# Side-chain substitutions in a nanobody against a Bacillales ATP-binding protein

The starting design is a 113-residue nanobody modelled against a β-sheet face of an ATP-binding protein from Bacillales. All structures and binding outcomes here are computed predictions, with no measurements behind them. Numbering runs sequentially along each chain and follows no antibody scheme.

Target sequence: MKFTLNVNPDTQAIAFVDQVMDNYANVYNLPYKKELRFVVHELVINAVEAMGKIDACSEKEIQIHVYQSNEEIKVTVTDEAKGIAENDWDKVLQYDLNELDYSDRGRGLFFVKNMVDDIWFEHISETKFLVGISKKIYINEGL

Starting nanobody: DVQLQASGGGSVQAGGSLRLSCVASQNISSFNVLGWYRQVPGSQRERVALIIVDMITYAGSVEGRFTISRDNAKNSIYLQMNNLKPEDSAVYYCRAASTRGYWGQGTQVTVSS

Co-folded model of the target and the binder:
Amino acid sequence: MKFTLNVNPDTQAIAFVDQVMDNYANVYNLPYKKELRFVVHELVINAVEAMGKIDACSEKEIQIHVYQSNEEIKVTVTDEAKGIAENDWDKVLQYDLNELDYSDRGRGLFFVKNMVDDIWFEHISETKFLVGISKKIYINEGL
Amino acid sequence: DVQLQASGGGSVQAGGSLRLSCVASQNISSFNVLGWYRQVPGSQRERVALIIVDMITYAGSVEGRFTISRDNAKNSIYLQMNNLKPEDSAVYYCRAASTRGYWGQGTQVTVSS
């Protein structure tokens, strides 16, 4: 199962995506509904905030891809801001009590990393930056 | 760690074709990013082509001429390069990534006018 959202980089988009993800998780009776909601919310907020720091034309967008298989969910969020420099990818995933050493970009990614099985970054064009996550949707403990 | 072995480089006249291959030591279906970068001495590596989950993206300078593909059964990533130009001359590196990223050692492509 796969779907895509293309939204404006604004606070209404955050609320819209939240509602879509809640409905999706409920309709498909997904495990980890609250974790999925938190993770996607944080990725979208980071994208909106990053795009608010550029003097962006109103035609710019945030693209969210959701991929579901029987074994995992993958979500990618692509924005049209500068992104996170490759040298900083490991740093934004490691929580430090002195978070003032990081830019506003990447807040919450430490918590996202701890709720998912994988997280990755990529500069996918000259103008587009992608953050992806994957989460296994079924683990049977105690059998 | 994952090992990536790139091959298929060489010398070719402008307008020619080459096919690059990259073989991974682990199952490539476990990576969320697969692709090719290239580097000319004195410059930063630049993106050539990526597969991200099932999305494919190309650098504008190679779109329409290069095709990235994968074969999960062979743990291999390919780059078909057609209508090569002298400015395509570079060392080509394959990449596989999820939380951790890995690079191949590269294969030289030289396009003469």

Target W120 is surrounded by binder N32, V33 and V53. Nearby, target E122 forms a salt bridge with binder R95 and a hydrogen bond with framework Y37. The binder's CDR2 loop extends to target K2, Y67 and I124, while CDR3 meets target D118 and I119. This design is the first lead, and each variant is built on the current lead and compared with it.

## 1. L50Y, V53M and T57W

Three CDR2 residues are enlarged. In the lead, L50 rests on target E122, V53 sits against target Y67, K74 and W120, and T57 hydrogen-bonds to the backbone of target I124.

The combination amounts to a large downgrade in predicted binding and is dropped. The variant cannot be placed reliably on the target. The added bulk may crowd the sheet, but no single substitution can be blamed.

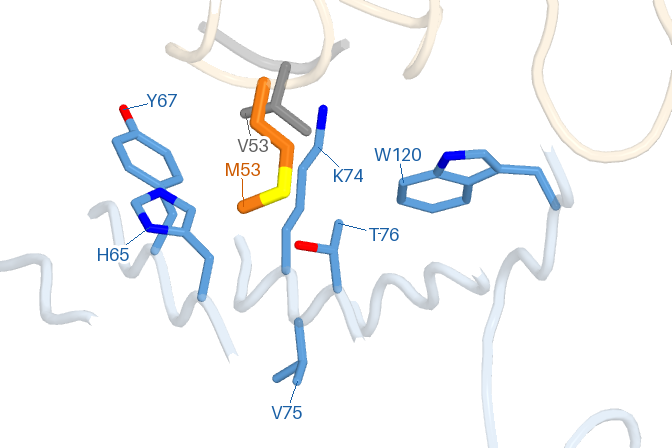
V53M near target Y67, K74 and W120, with the old side chain gray, the new one orange and target residues blue. Each close-up shows one of several predicted models, with close polar atoms joined by dashes; the text follows the consensus of the predictions, so the two can differ.

## 2. S98R

Arginine replaces CDR3 S98, a small polar residue lying against target D118.

The sequence containing S98R is predicted to bind more tightly and becomes the current lead. R98 only grazes target D118, I119 and W120, but its neighbors adjust: binder N32 gains a hydrogen bond to D118, while binder T99 loses its own and settles against I119. A positive charge near the acidic D118 probably helps, as may these rearranged contacts.

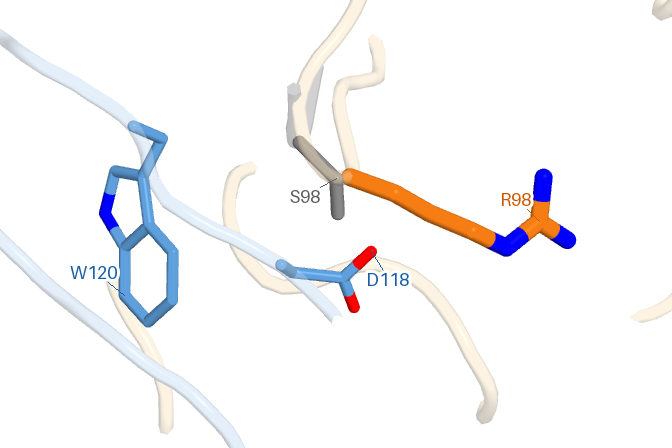
S98R beside target D118 and W120.

## 3. R98Y

Binder R98, in light contact with target D118, I119 and W120, becomes tyrosine.

R98Y is expected to weaken the complex greatly, so arginine stays. The tyrosine lies against target D118, but binder N32 loses its bond to that residue and binder T99 loses its packing against target I119. A neutral ring seems a poor substitute for a flexible cation beside aspartate, even when it makes closer contact.

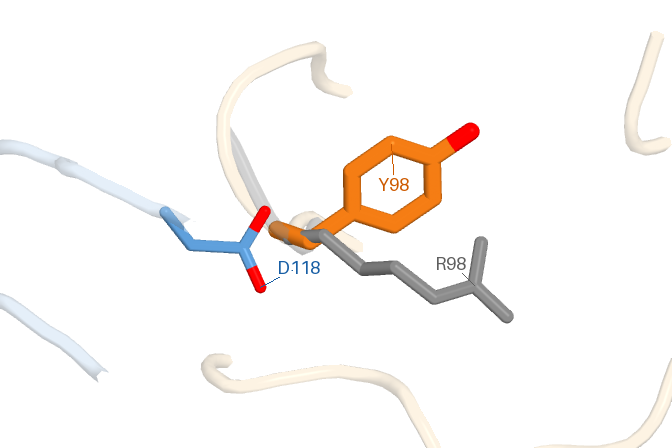
R98Y beside target D118.

## 4. T57Y

CDR2 T57, which hydrogen-bonds to the backbone of target loop residue I124, becomes tyrosine.

Adding T57Y should make modelled binding tighter, and this design becomes the current lead. Y57 trades the backbone bond for packing against I124, a contact that binder I52 gives up. Binder D54 gains a hydrogen bond to target H65, and binder M55 now meets target H65 and T76. The benefit plausibly comes from the ring covering a hydrophobic side chain and from better seating of CDR2.

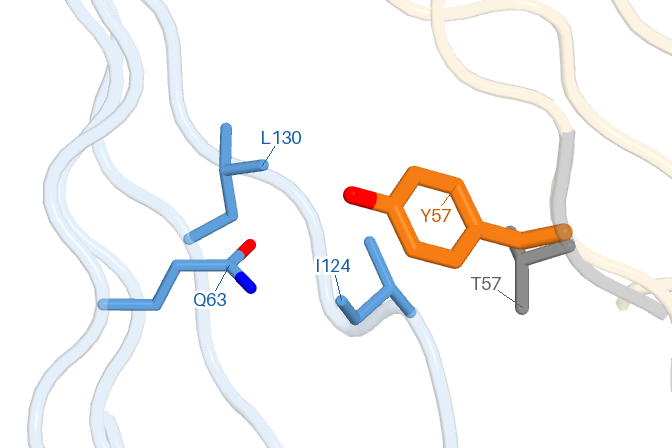
T57Y with target Q63, I124 and L130.

## 5. N32F, V53D and R95H

One residue changes in each CDR. N32 hydrogen-bonds to target K74 and D118 and touches target W120, V53 contacts target Y67, K74 and W120, and R95 pairs with target E122.

This set is a severe downgrade to predicted binding, and the lead stands. No dependable bound arrangement emerges. Removing a hydrogen-bonding amide, placing a charge among aromatic rings and replacing a salt-bridging cation could each contribute.

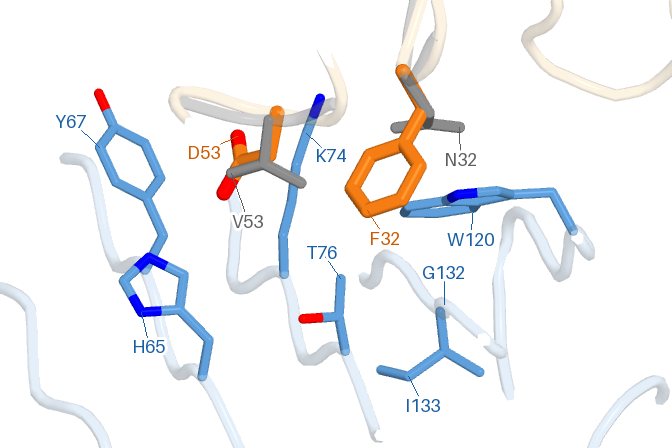
N32F and V53D, superimposed on the earlier design's pose, near target Y67, K74 and W120.

## 6. N32I, V33I and Y57E

Isoleucine replaces both binder N32, which links target K74 and D118, and binder V33, which rests on target W120 and E122. Glutamate replaces binder Y57 beside target I124.

The resulting sequence is predicted to bind far more loosely and is set aside. I32 contacts target G132 and I133 without the former hydrogen bonds, I33 retains only target E122, and E57 scarcely reaches target I124. Binder I52 and V53 also lose contact with target W120. Uncovering these hydrophobic surfaces and losing the amide's bonds are likely costs, although the substitutions cannot be separated.

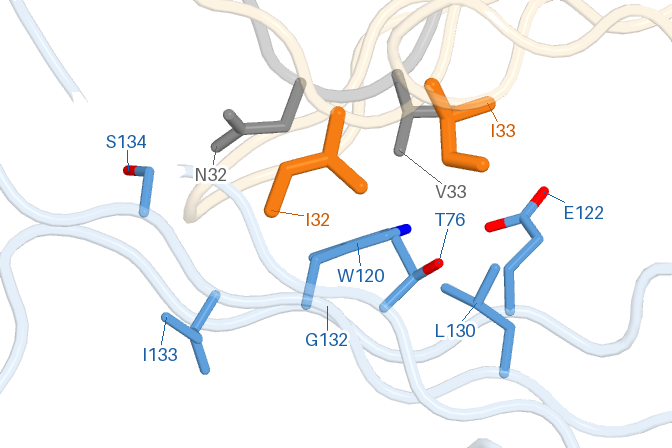
N32I and V33I with target W120, E122, G132 and I133.

## 7. R98F

Phenylalanine replaces binder R98, which brushes target D118, I119 and W120.

R98F is expected to weaken the complex and is not kept. F98 rests against target D118, and the backbone of binder S30 gains a hydrogen bond to target K74. As with tyrosine, the missing positive charge is the likely cost. The penalty may be smaller here because binder N32 keeps its bond to D118.

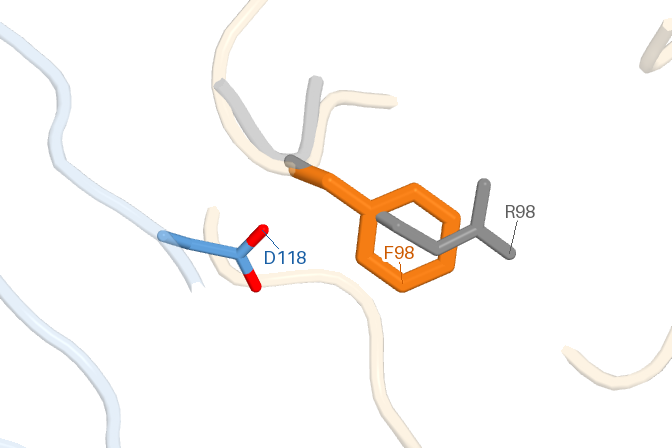
R98F beside target D118.

## 8. F31Y, L50H and D54N

Binder F31 lightly touches target K74, and binder L50 skims target E122 and I124. Binder D54 forms a salt bridge with target K2, hydrogen-bonds to target H65 and lies against target Y67.

Adding the three substitutions should make computed binding weaker, so the lead is unchanged. N54 keeps the H65 and Y67 contacts but loses the salt bridge. H50 makes little contact, and the backbones of binder S30 and Y31 bond to target K74. In the framework, Y37 loses its bond to target E122 and R47 its packing against target I124. Either the lost charge pair or these framework changes could explain the decline.

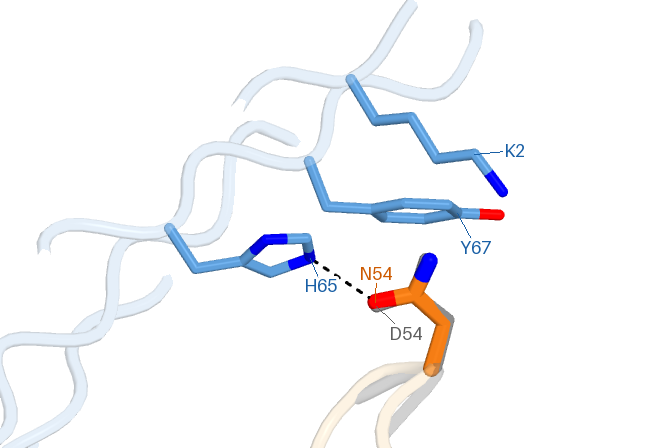
D54N with target K2, H65 and Y67.

## 9. N32D, Y57R and R95G

Each substitution alters a charge. In the lead, N32 bonds to target K74 and D118, Y57 covers target I124, and R95 pairs with target E122.

Together they are a major downgrade to predicted binding, and none is retained. The model yields no trustworthy placement, so the new contacts are unknown. Plausibly, D32 is repelled by target D118, while G95 leaves target E122 without its positive partner.

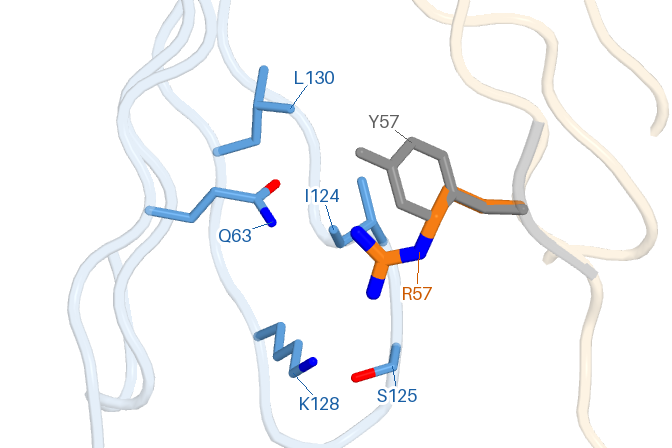
Y57R, superimposed on the earlier design's pose, near target Q63, I124, K128 and L130.

## 10. N32Q

Binder N32, hydrogen-bonded to target K74 and D118 and resting on target W120, is lengthened by one methylene group.

The sequence containing N32Q is predicted to bind much more loosely, so asparagine stays. Q32 keeps the same partners, while binder V33 loses contact with target E122 and binder L50 gains contact with target I124. These small changes do not explain so large a loss. One possibility is that the longer amide reaches its partners only under strain.

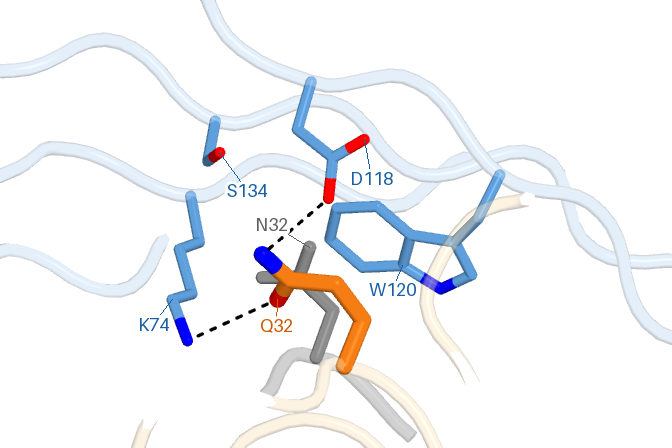
N32Q with target K74, D118, W120 and S134.

## 11. D54R

This substitution reverses the charge of binder D54, which pairs with target K2 and also contacts target H65 and Y67.

D54R is expected to weaken the complex and is discarded. R54 lies against Y67 and hydrogen-bonds to it, but the K2 salt bridge and H65 bond disappear. Together with the design containing D54N, this suggests that a negative charge suits the position facing the target's lysine.

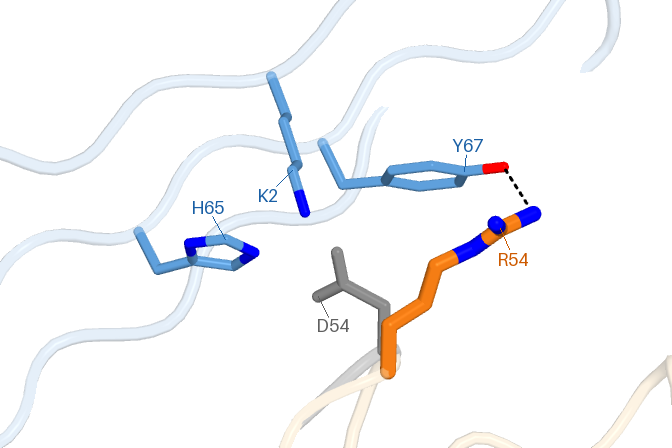
D54R with target K2, H65 and Y67.

## 12. V53L

Leucine replaces binder V53, which nestles against target Y67, K74 and W120.

Adding V53L should make modelled binding much weaker, and valine is retained. Of those partners, L53 keeps only K74. Binder D54 also loses its packing against target Y67, and binder M55 against target T76. The site appears to fit a compact, β-branched residue, with the longer leucine displacing its CDR2 neighbors.

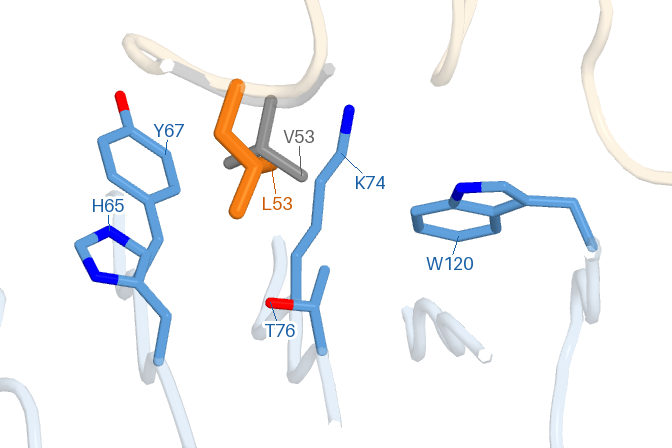
V53L among target H65, Y67, K74, T76 and W120.

## 13. R98K

Lysine replaces binder R98 at its loose contact with target D118, I119 and W120.

R98K is an essentially neutral substitution for predicted binding, and the lead keeps arginine. K98 skims the same residues. Since both cations outperform serine and the aromatic residues, charge probably matters more here than exact shape.

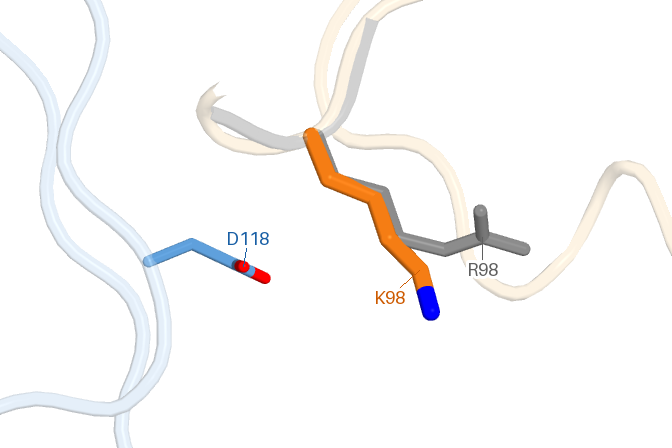
R98K beside target D118.

## 14. F31Y, I52V and R95K

Binder F31 grazes target K74, binder I52 contacts target W120, E122 and L130, and binder R95 forms the salt bridge with target E122. Each is exchanged for a chemically similar residue.

The sequence containing all three is predicted to bind more tightly and becomes the current lead. Y31 remains peripheral, V52 keeps only target L130, and K95 preserves the salt bridge. The backbone of binder S30 gains a bond to target K74, but that bond also appears in designs that fare worse. The contacts do not clearly explain the gain, and no single substitution can take the credit.

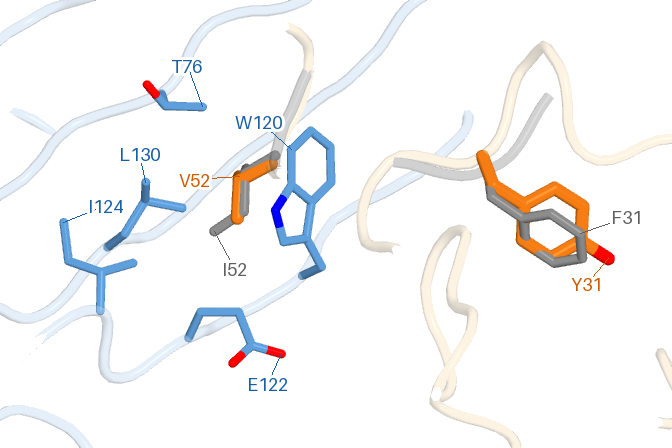
I52V and F31Y with target T76, W120, E122, I124 and L130.

## 15. D54N, R98Y and T99S

In the current lead, D54 pairs with target K2, and R98 rests on target D118, close to the like charge of target K136. Binder T99 contacts target L93 and I119 and hydrogen-bonds to the I119 backbone.

These substitutions are expected to weaken the complex greatly and are dropped. N54 loses the salt bridge, Y98 only brushes target W120, and S99 keeps the backbone bond without the hydrophobic contacts. Binder N32 again loses its bond to target D118. The result agrees with R98Y alone, though the lost carboxylate and threonine methyl may add to the cost.

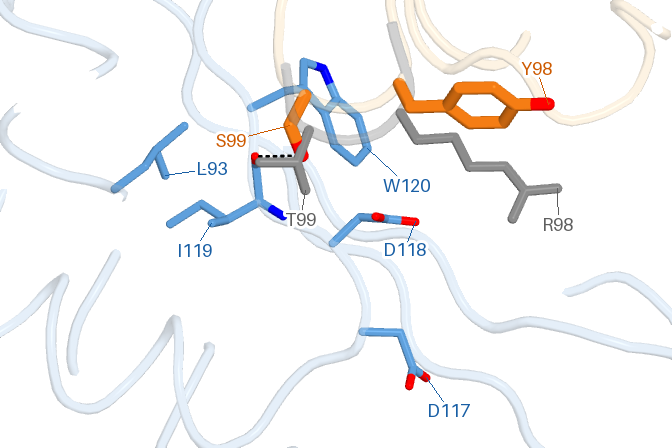
T99S and R98Y with target L93, D118, I119 and W120.

## 16. R100Y

Tyrosine replaces CDR3 R100, which makes only marginal contact with target helix residues D90 and Q94.

Adding R100Y should make little difference to computed binding, and the lead keeps arginine. Y100 forms a hydrogen bond with target K113. At the rim of the interface, such a bond may gain little over bonding to water.

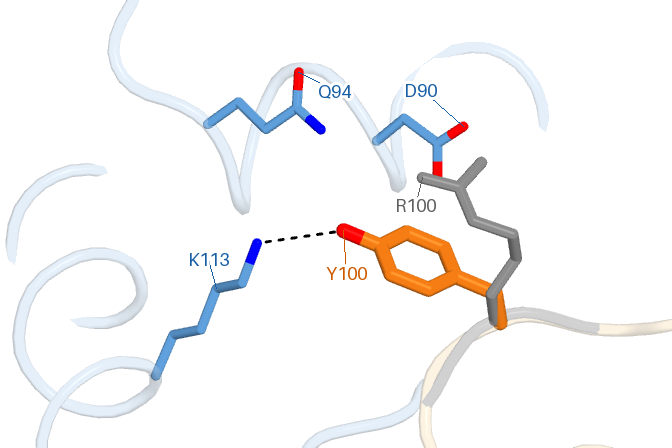
R100Y with target D90, Q94 and K113.

## The resulting design and the target's preferences

Design 14 is the best overall. It carries F31Y, I52V, T57Y, R95K and S98R, has a confidently modelled interface, and is predicted to bind far better than the starting nanobody.

Final sequence: DVQLQASGGGSVQAGGSLRLSCVASQNISSYNVLGWYRQVPGSQRERVALIVVDMIYYAGSVEGRFTISRDNAKNSIYLQMNNLKPEDSAVYYCKAARTRGYWGQGTQVTVSS

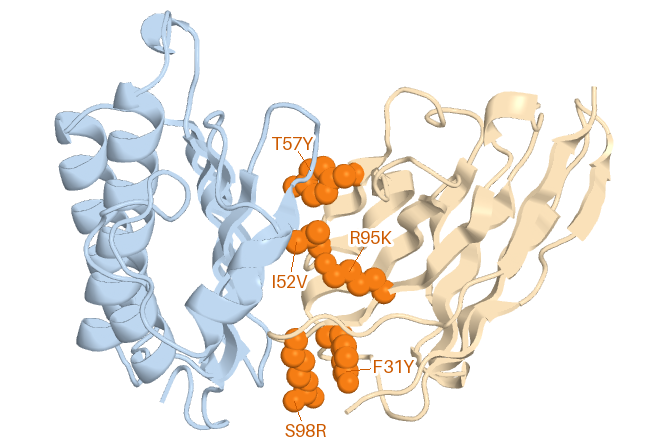
The whole final complex, with the target pale blue, the binder pale orange and side chains that differ from the start as orange spheres.

The predictions favor compact side chains around target W120. Binder position 32 is best served by asparagine, linking target K74 and D118, and position 53 by valine, fitting against target Y67 and W120. A single added carbon at either is strongly disfavored. Beside target I124 there is room for more bulk, and tyrosine at binder position 57 improves on threonine.

Around this center, the predictions favor complementary charges: aspartate at binder position 54 for target K2, and arginine or lysine at 98 near target D118. Every lead also keeps a cation at 95 for target E122 and threonine at 99 against target I119, although neither position is tested alone. Tyrosine at 31 and valine at 52 are supported only in combination with lysine at 95, and position 100 accepts either arginine or tyrosine. The changes to avoid are longer side chains at 32 or 53, aromatic rings at 98, and loss of the charge pairs with target K2 and E122.